Client: The target is a BON domain-containing protein from Armatimonadota: MVDQKDVRGLRTARTEMSKRGIDIARSDLQLRHGVLMVRGVIVPMPGSNISDVKIEMDHIARLLRQKPEIREVILDCKYQ

The starting nanobody, numbered sequentially along its chain, is: QVQLVESGGGLVQAGGSLRLSCAASGRSISDYSMGWFRQAPGKERDIVAAIFINRGYIYYADSVKGRFTISRDNAKNTVYLQMNSLKPEDTAVYYCNAFLVLSSGGYRVDSWGQGTQVTVSS

Computed backbone of the complex, before any changes:
Amino acid sequence: MVDQKDVRGLRTARTEMSKRGIDIARSDLQLRHGVLMVRGVIVPMPGSNISDVKIEMDHIARLLRQKPEIREVILDCKYQ
Amino acid sequence: QVQLVESGGGLVQAGGSLRLSCAASGRSISDYSMGWFRQAPGKERDIVAAIFINRGYIYYADSVKGRFTISRDNAKNTVYLQMNSLKPEDTAVYYCNAFLVLSSGGYRVDSWGQGTQVTVSS
């Protein structure tokens, strides 16, 4: 069954990534019991001023770990 | 870099049990969060269980909770996955992974071993 906290956390993760200039269309995010798996392809949005998307995603992971719905973030993705 | 070798897989009938081992070398596993993943043919590699050292949290996928137990033996530098009440849908190659801890406090999946095949017949 879907945990409502995981649903909220997944929405938060997508929103935060988009807000920080990540194109999430090719990403694959899964959140279960506070463990967020980030898979797929992580690319910068057109027009973003991200110099290194891998470093930016690492920074985003830190911010996400501070959210009450997210305990751990695991990056298993490809960049650009 | 830590080297990981999985073992203990095999063919088992539904309802049976197996214990997988993940022997590590090169580095002590006491410094890593450790996880078991599995990949069925045509599917992505999914997390099955993990021990996270940051908060001492032990995670299980819903599909295995109550049936599988992850443990570690730091003295033997080995992580285990005890799999009970096996079902045909547990059939997969099982992988152990040591998470690379990032300065942000998050984790990156870095290197994978060869895996060990588990086949559960009905």
């Amino acid at each position: 069954m879907v945990d409502q906290k995981d649903v909220r956390g997944l929405r938060t993760a997508r929103t935060e990534m988009s807000k920080r200039g990540i194109d999430i269309a090719r990403s694959d995010l899964q959140l279960r019991h506070g463990v967020l798996m980030v898979r797929g392809v992580i690319v910068p949005m057109p027009g973003s001023n991200i110099s290194d998307v891998k470093i930016e995603m690492d920074h985003i992971a830190r911010l996400l770990r501070q959210k009450p719905e997210i305990r751990e973030v695991i990056l298993d993705c490809k960049y650009q | 870099q830590v080297q990981l070798v999985e073992s203990g897989g095999g063919l088992v009938q539904a309802g049976g049990s197996l214990r997988l081992s993940c022997a590590a070398s090169g580095r002590s596993i006491s410094d890593y969060s450790m996880g078991w993943f599995r990949q069925a043919p045509g599917k992505e590699r999914d997390i099955v269980a993990a021990i996270f050292i940051n908060r001492g949290y032990i995670y299980y996928a819903d599909s295995v909770k109550g049936r599988f137990t992850i443990s570690r033996d730091n003295a033997k530098n080995t992580v285990y996955l005890q799999m009970n009440s096996l079902k045909p849908e547990d059939t997969a190659v099982y992988y152990c992974n040591a998470f690379l801890v990032l300065s942000s406090g998050g984790y990156r999946v870095d290197s994978w071993g060869q895996g060990t095949q588990v086949t559960v017949s009905s």

All structures and binding outcomes here are computed, not measured in an assay.

What does N54T do in the binder's CDR2?

Consultant: Predicted affinity is higher. Asparagine only grazes the target's helical R65, whereas threonine hydrogen-bonds to it, perhaps because its hydroxyl is better placed. The binder's R55 also settles against R65, and its R108 gains a salt bridge to target D58, although binder L102 and S104 lose their contacts with D58. This mutant becomes the current lead.

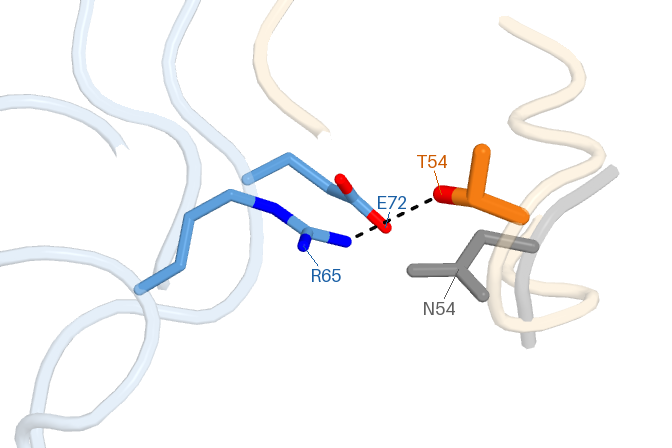
N54T beside target R65 and E72, with the old side chain gray, the new one orange and target residues blue. These views use one predicted model apiece and draw its polar contacts as dashes; the text goes by what most predictions agree on, which may be fewer bonds.

Client: What about Y107L with V109I, in CDR3?

Consultant: The pair is predicted to be advantageous and is carried forward. Both positions keep their backbone hydrogen bonds to the target strand bearing V73 and L75. Leucine gives up tyrosine's contact with target E72 but stays on I74, which the longer isoleucine now reaches too. Binder T54 gains a hydrogen bond to E72. Aliphatic packing around I74 may help, though neither mutation can be credited alone.

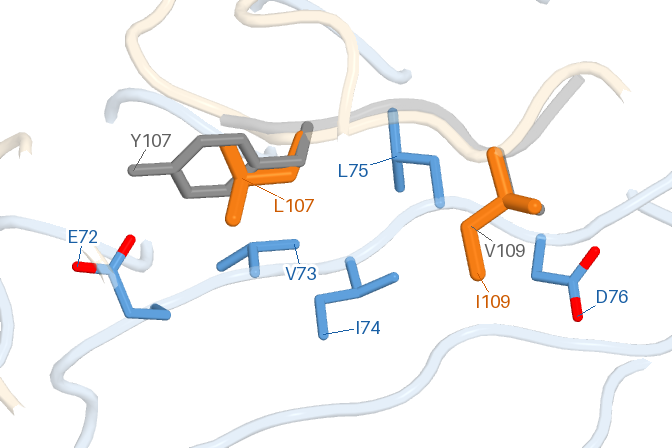
Y107L and V109I along target residues E72 to D76.

Client: How does S104H fare, also in CDR3?

Consultant: It lowers predicted affinity. In the current lead, serine rests against D58 and R62 on the target helix, while histidine touches only R62. The neighboring binder S103 also loses its backbone hydrogen bond to R62. The ring may fit poorly so close to the helix.

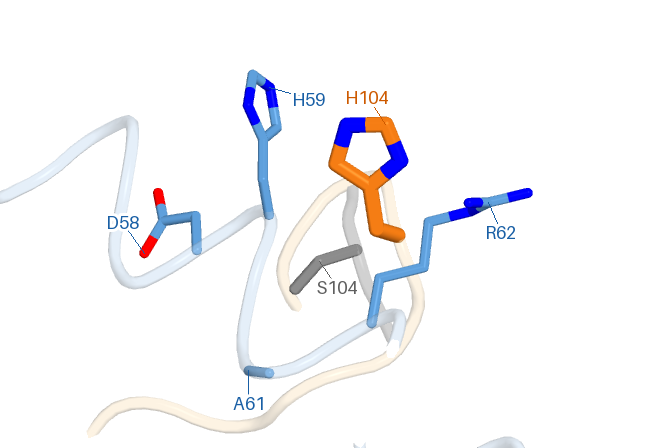
S104H near target D58, A61 and R62.

Client: And F52L together with S104K?

Consultant: These are predicted to be very damaging. The binder's F52, in CDR2, normally lies across target V35, E72 and I74, but the mutant has no reliable binding arrangement. Leucine may cover that patch less well, and lysine would bring positive charge near target R62. Either could be responsible.

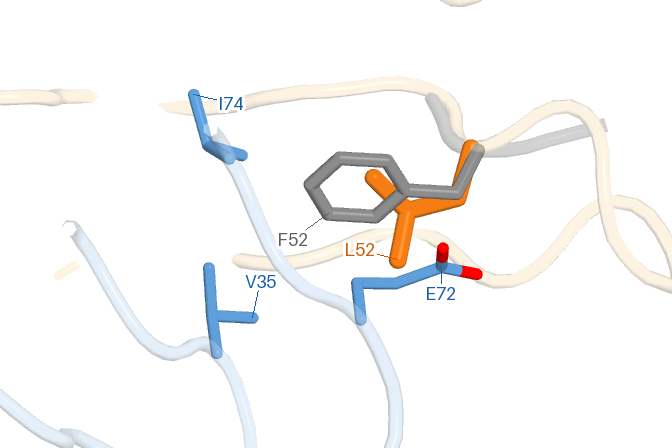
F52L overlaid on the lead's pose, with target V35, E72 and I74.

Client: What happens with S104A?

Consultant: Predicted affinity is much lower. Like histidine, alanine keeps the contact with target R62 but loses D58, and binder S103 again loses its hydrogen bond. Smallness alone is apparently not enough, so serine's hydroxyl may matter. These modest contact changes do not explain so large a drop.

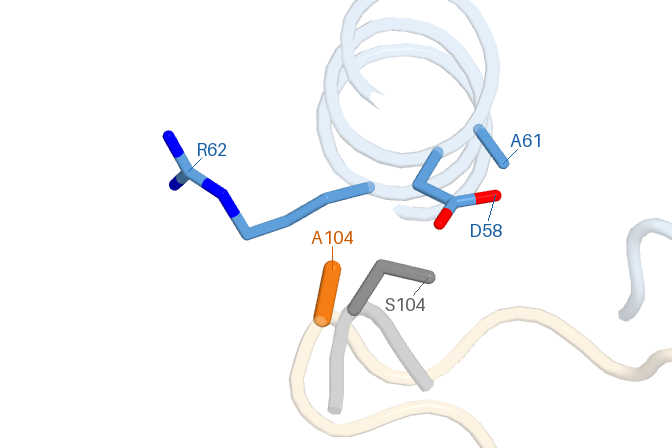
S104A near target D58, A61 and R62.

Client: Suppose F52N is combined with S103A?

Consultant: Predicted affinity falls sharply, and the binder's placement becomes uncertain. Asparagine puts a small polar group where a ring covers the target's hydrophobic V35 and I74. Binder S103 bonds to target R62 through its backbone, which alanine retains, so F52N is the likelier cause, though that is an inference.

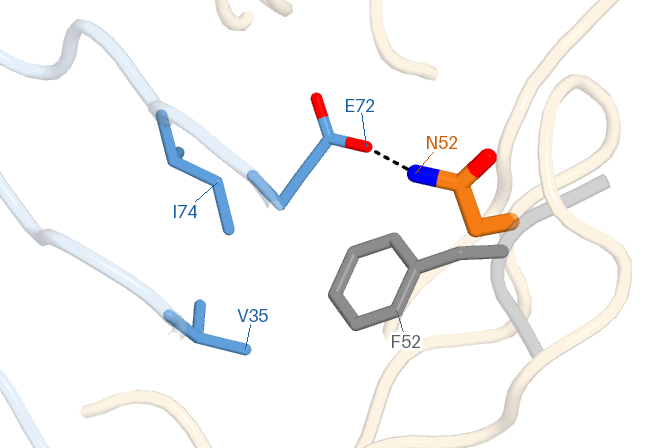
F52N with target V35, E72 and I74.

Client: What do G106K and R108Y do in CDR3?

Consultant: Together they are predicted to be severely damaging, with no dependable model of the complex. The binder's G106 only brushes target R65 and V73, and lysine would put a long, charged chain there. Tyrosine removes R108's positive charge from beside target K54, but any relief is evidently outweighed.

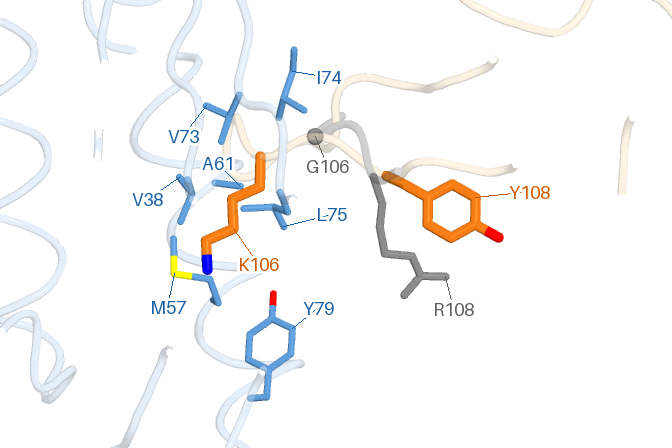
G106K and R108Y overlaid on the lead's pose, near target A61, V73 and L75.

Client: How about Y59H with L107K?

Consultant: This mutant has far lower predicted affinity and no trustworthy pose. In the lead, the binder's CDR2 residue Y59 sits against target H33 and V35, and its L107 against I74. A smaller, more polar ring and a charged lysine could each weaken that nonpolar packing.

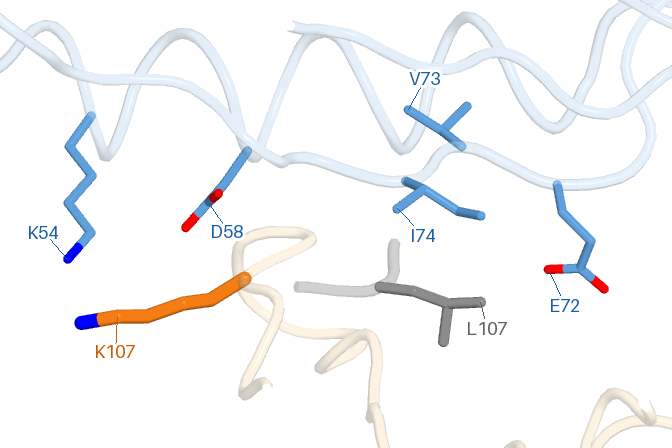
L107K overlaid on the lead's pose, near target E72, V73 and I74.

Client: And R55W with S104E?

Consultant: The combination is predicted to be highly damaging. The binder's R55 hydrogen-bonds to the backbone of target R65 and R71, despite the like charge of R65, and tryptophan is unlikely to reproduce that. Glutamate at 104 could attract target R62 but repel D58. With no convincing pose, both explanations remain tentative.

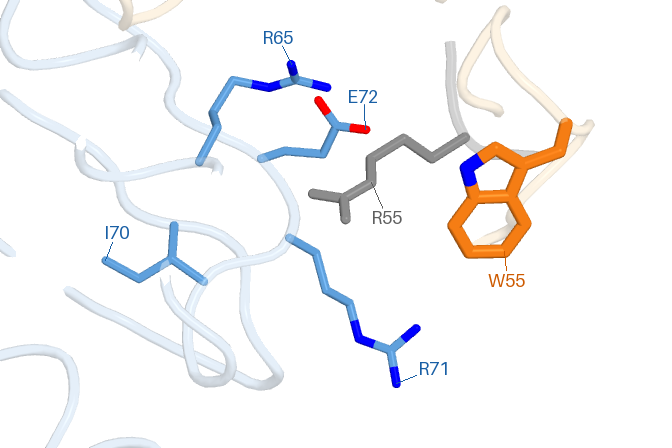
R55W overlaid on the lead's pose, near target R65, R71 and E72.

Client: What comes of Y59D with L107Y?

Consultant: Predicted affinity is lower. Aspartate keeps contact with target H33 and V35 and adds a hydrogen bond to H33, while the restored tyrosine touches target E72 again. However, binder T54 loses its bond to E72, and binder S103 its bond to R62. A new hydrogen bond does not guarantee a net gain.

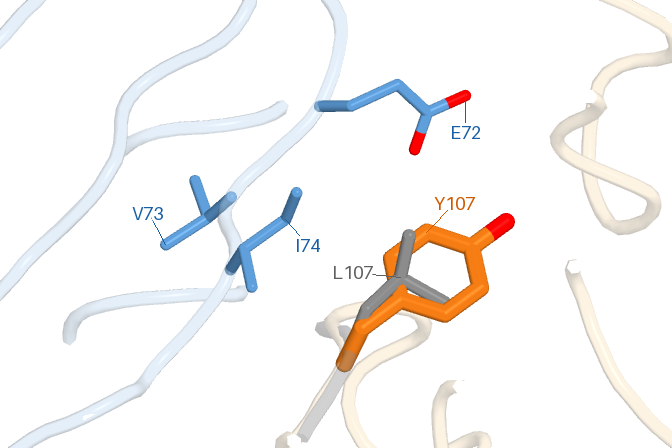
L107Y beside target E72, V73 and I74.

Client: What about Y57R in CDR2 with L102G in CDR3?

Consultant: A steep drop in affinity is predicted, and no clear pose emerges. The binder's Y57 bonds to the backbone of target H33 and leans on V35 and R71, so arginine there would face a like charge. Binder L102 makes little contact, but glycine could loosen its loop.

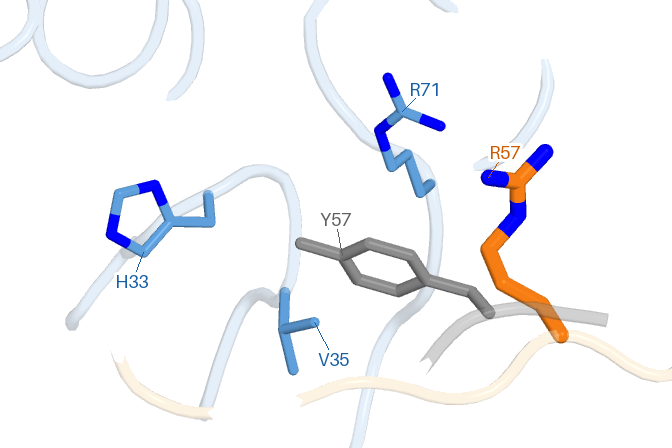
Y57R near target H33, V35 and R71.

Client: And Y57I by itself?

Consultant: It is predicted to be damaging. Isoleucine still touches target R71, but loses the packing on V35 and, having no hydroxyl, the bond to the H33 backbone. Tyrosine's reach and polar tip both seem useful here.

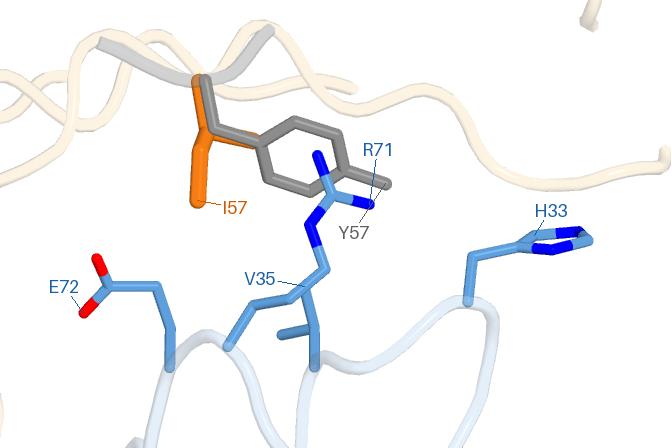
Y57I near target H33, V35 and R71.

Client: How do R55A and R108K fare together?

Consultant: Predicted affinity is far lower, and the pose is unresolved. Alanine cannot make the binder R55 side chain's bonds to the target backbone, while lysine keeps a positive charge near target K54. Losing R55 looks the larger chemical change, but the effects cannot be separated.

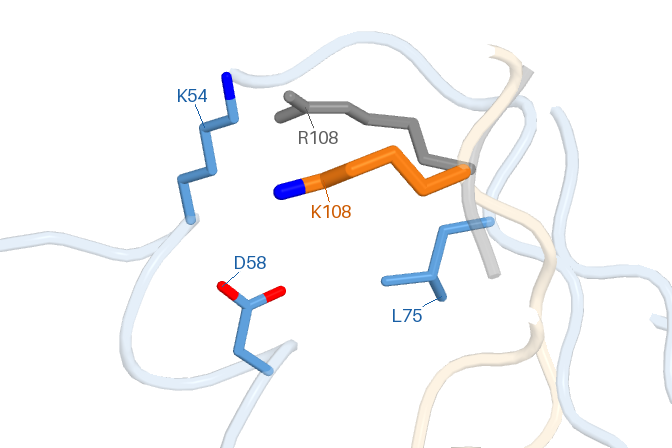
R108K overlaid on the lead's pose, near target K54, D58 and L75.

Client: What does I29L in CDR1 do alongside G106V?

Consultant: The pair raises predicted affinity and becomes the current lead. Valine nestles against target A61, V73 and L75, apparently filling a hydrophobic space between helix and strand that glycine leaves open. Binder position 29 has no steady target contact either way, so G106V is the more plausible contributor. Binder F37 and L102 also gain packing on target M37 and D58, respectively. The T54 bond to E72, the S103 bond to R62 and the S104 contact with D58 all disappear, so none seems essential.

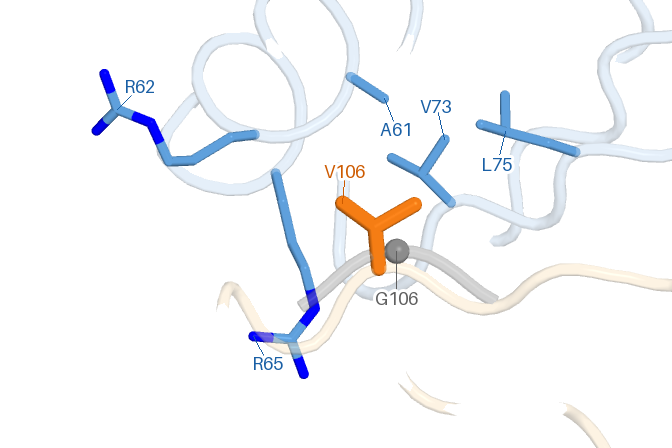
G106V among target A61, V73 and L75.

Client: What about R108S with I109T?

Consultant: They are predicted to be strongly damaging. In the current lead, binder R108 forms a salt bridge with target D58, and binder I109 packs on I74 and D76. Serine bonds to the backbone of target L75 and threonine to D76, but the salt bridge and this I74 contact vanish, and the binder shifts. The new polar contacts appear to be poor compensation.

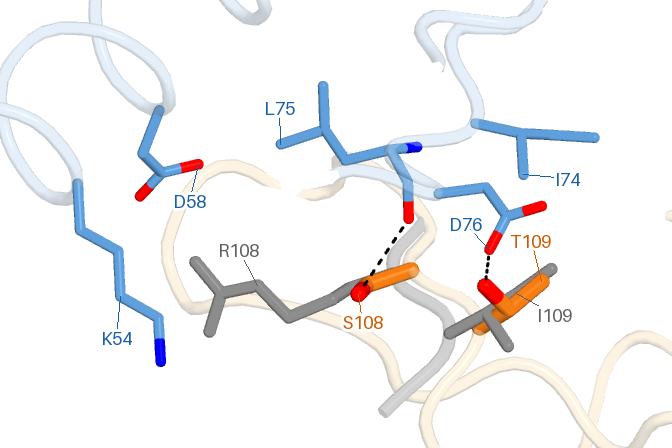
R108S and I109T near target D58, I74, L75 and D76.

Client: And R108S with S104E?

Consultant: Again, predicted affinity is much lower. Neither new residue holds a steady target contact, so the packing on R62 and the salt bridge to D58 are both gone. The binder moves, and its V106 leaves target V73. Trading a positive charge for a negative one may be unfavorable near D58.

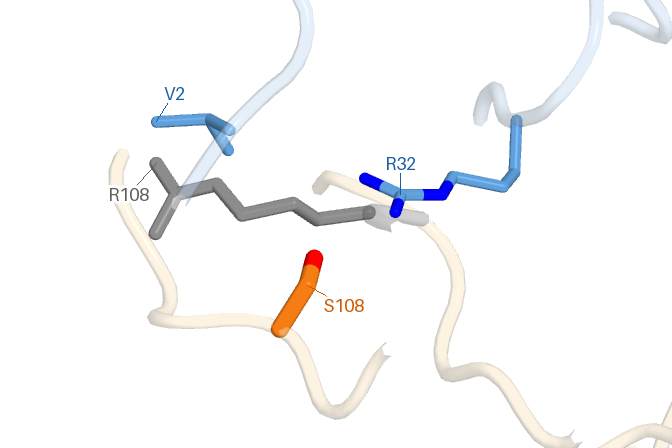
R108S with the earlier binder overlaid on the new pose, near target V2 and R32.

Client: How does Y59N with L107Y turn out?

Consultant: Predicted affinity drops substantially. Asparagine keeps contact with target V35 but loses H33, and binder L102 lets go of target D58. Tyrosine at 107 retains the backbone pairing and touches target E72 and I74. Less coverage of H33 may contribute, but the contacts do not fully explain the size of the loss.

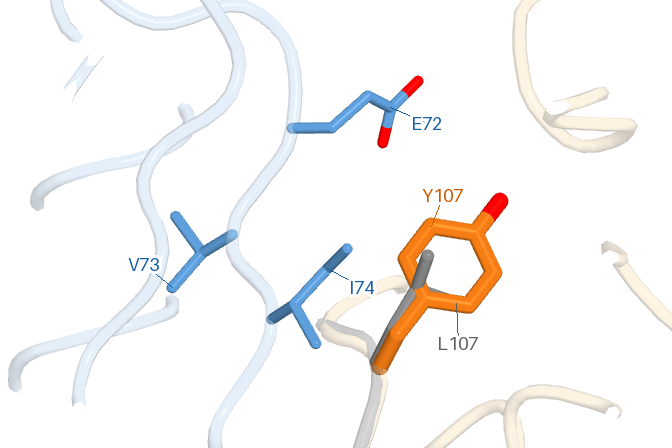
L107Y beside target E72, V73 and I74.

Client: Which design is best overall?

Consultant: The one carrying I29L, N54T, G106V, Y107L and V109I. Its predicted affinity is much higher than the starting nanobody's, and its interface is modelled with confidence: QVQLVESGGGLVQAGGSLRLSCAASGRSLSDYSMGWFRQAPGKERDIVAAIFITRGYIYYADSVKGRFTISRDNAKNTVYLQMNSLKPEDTAVYYCNAFLVLSSGVLRIDSWGQGTQVTVSS

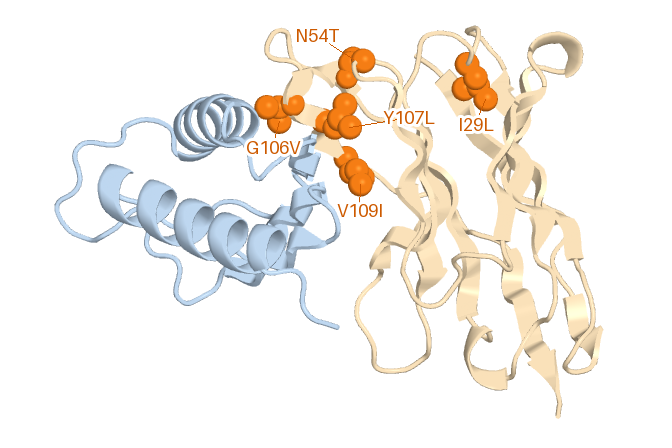
The final complex, with the target pale blue, the binder pale orange and the mutated side chains as orange spheres.

Client: So what does this target want from a binder?

Consultant: The predictions favor a CDR3 that pairs backbone to backbone with the target strand at V73 and L75, with aliphatic side chains alongside. Binder V106 fills the space by target A61, while L107 and I109 cover I74. Facing the target helix, they favor serine at 104 and arginine at 108, within reach of D58.

In CDR2, they favor aromatic F52, Y57 and Y59 over the target surface around H33, V35, R71 and I74, with T54 and R55 supplying hydrogen bonds around target R65. In the framework, binder D46 forms a salt bridge with target R39, and binder D62 bonds to H33.

They disfavor histidine or alanine at 104 and isoleucine at 57. On the less direct evidence of paired mutations, they also disfavor replacing F52, R55, Y59 or R108, and putting charged or polar side chains at 106, 107 or 109.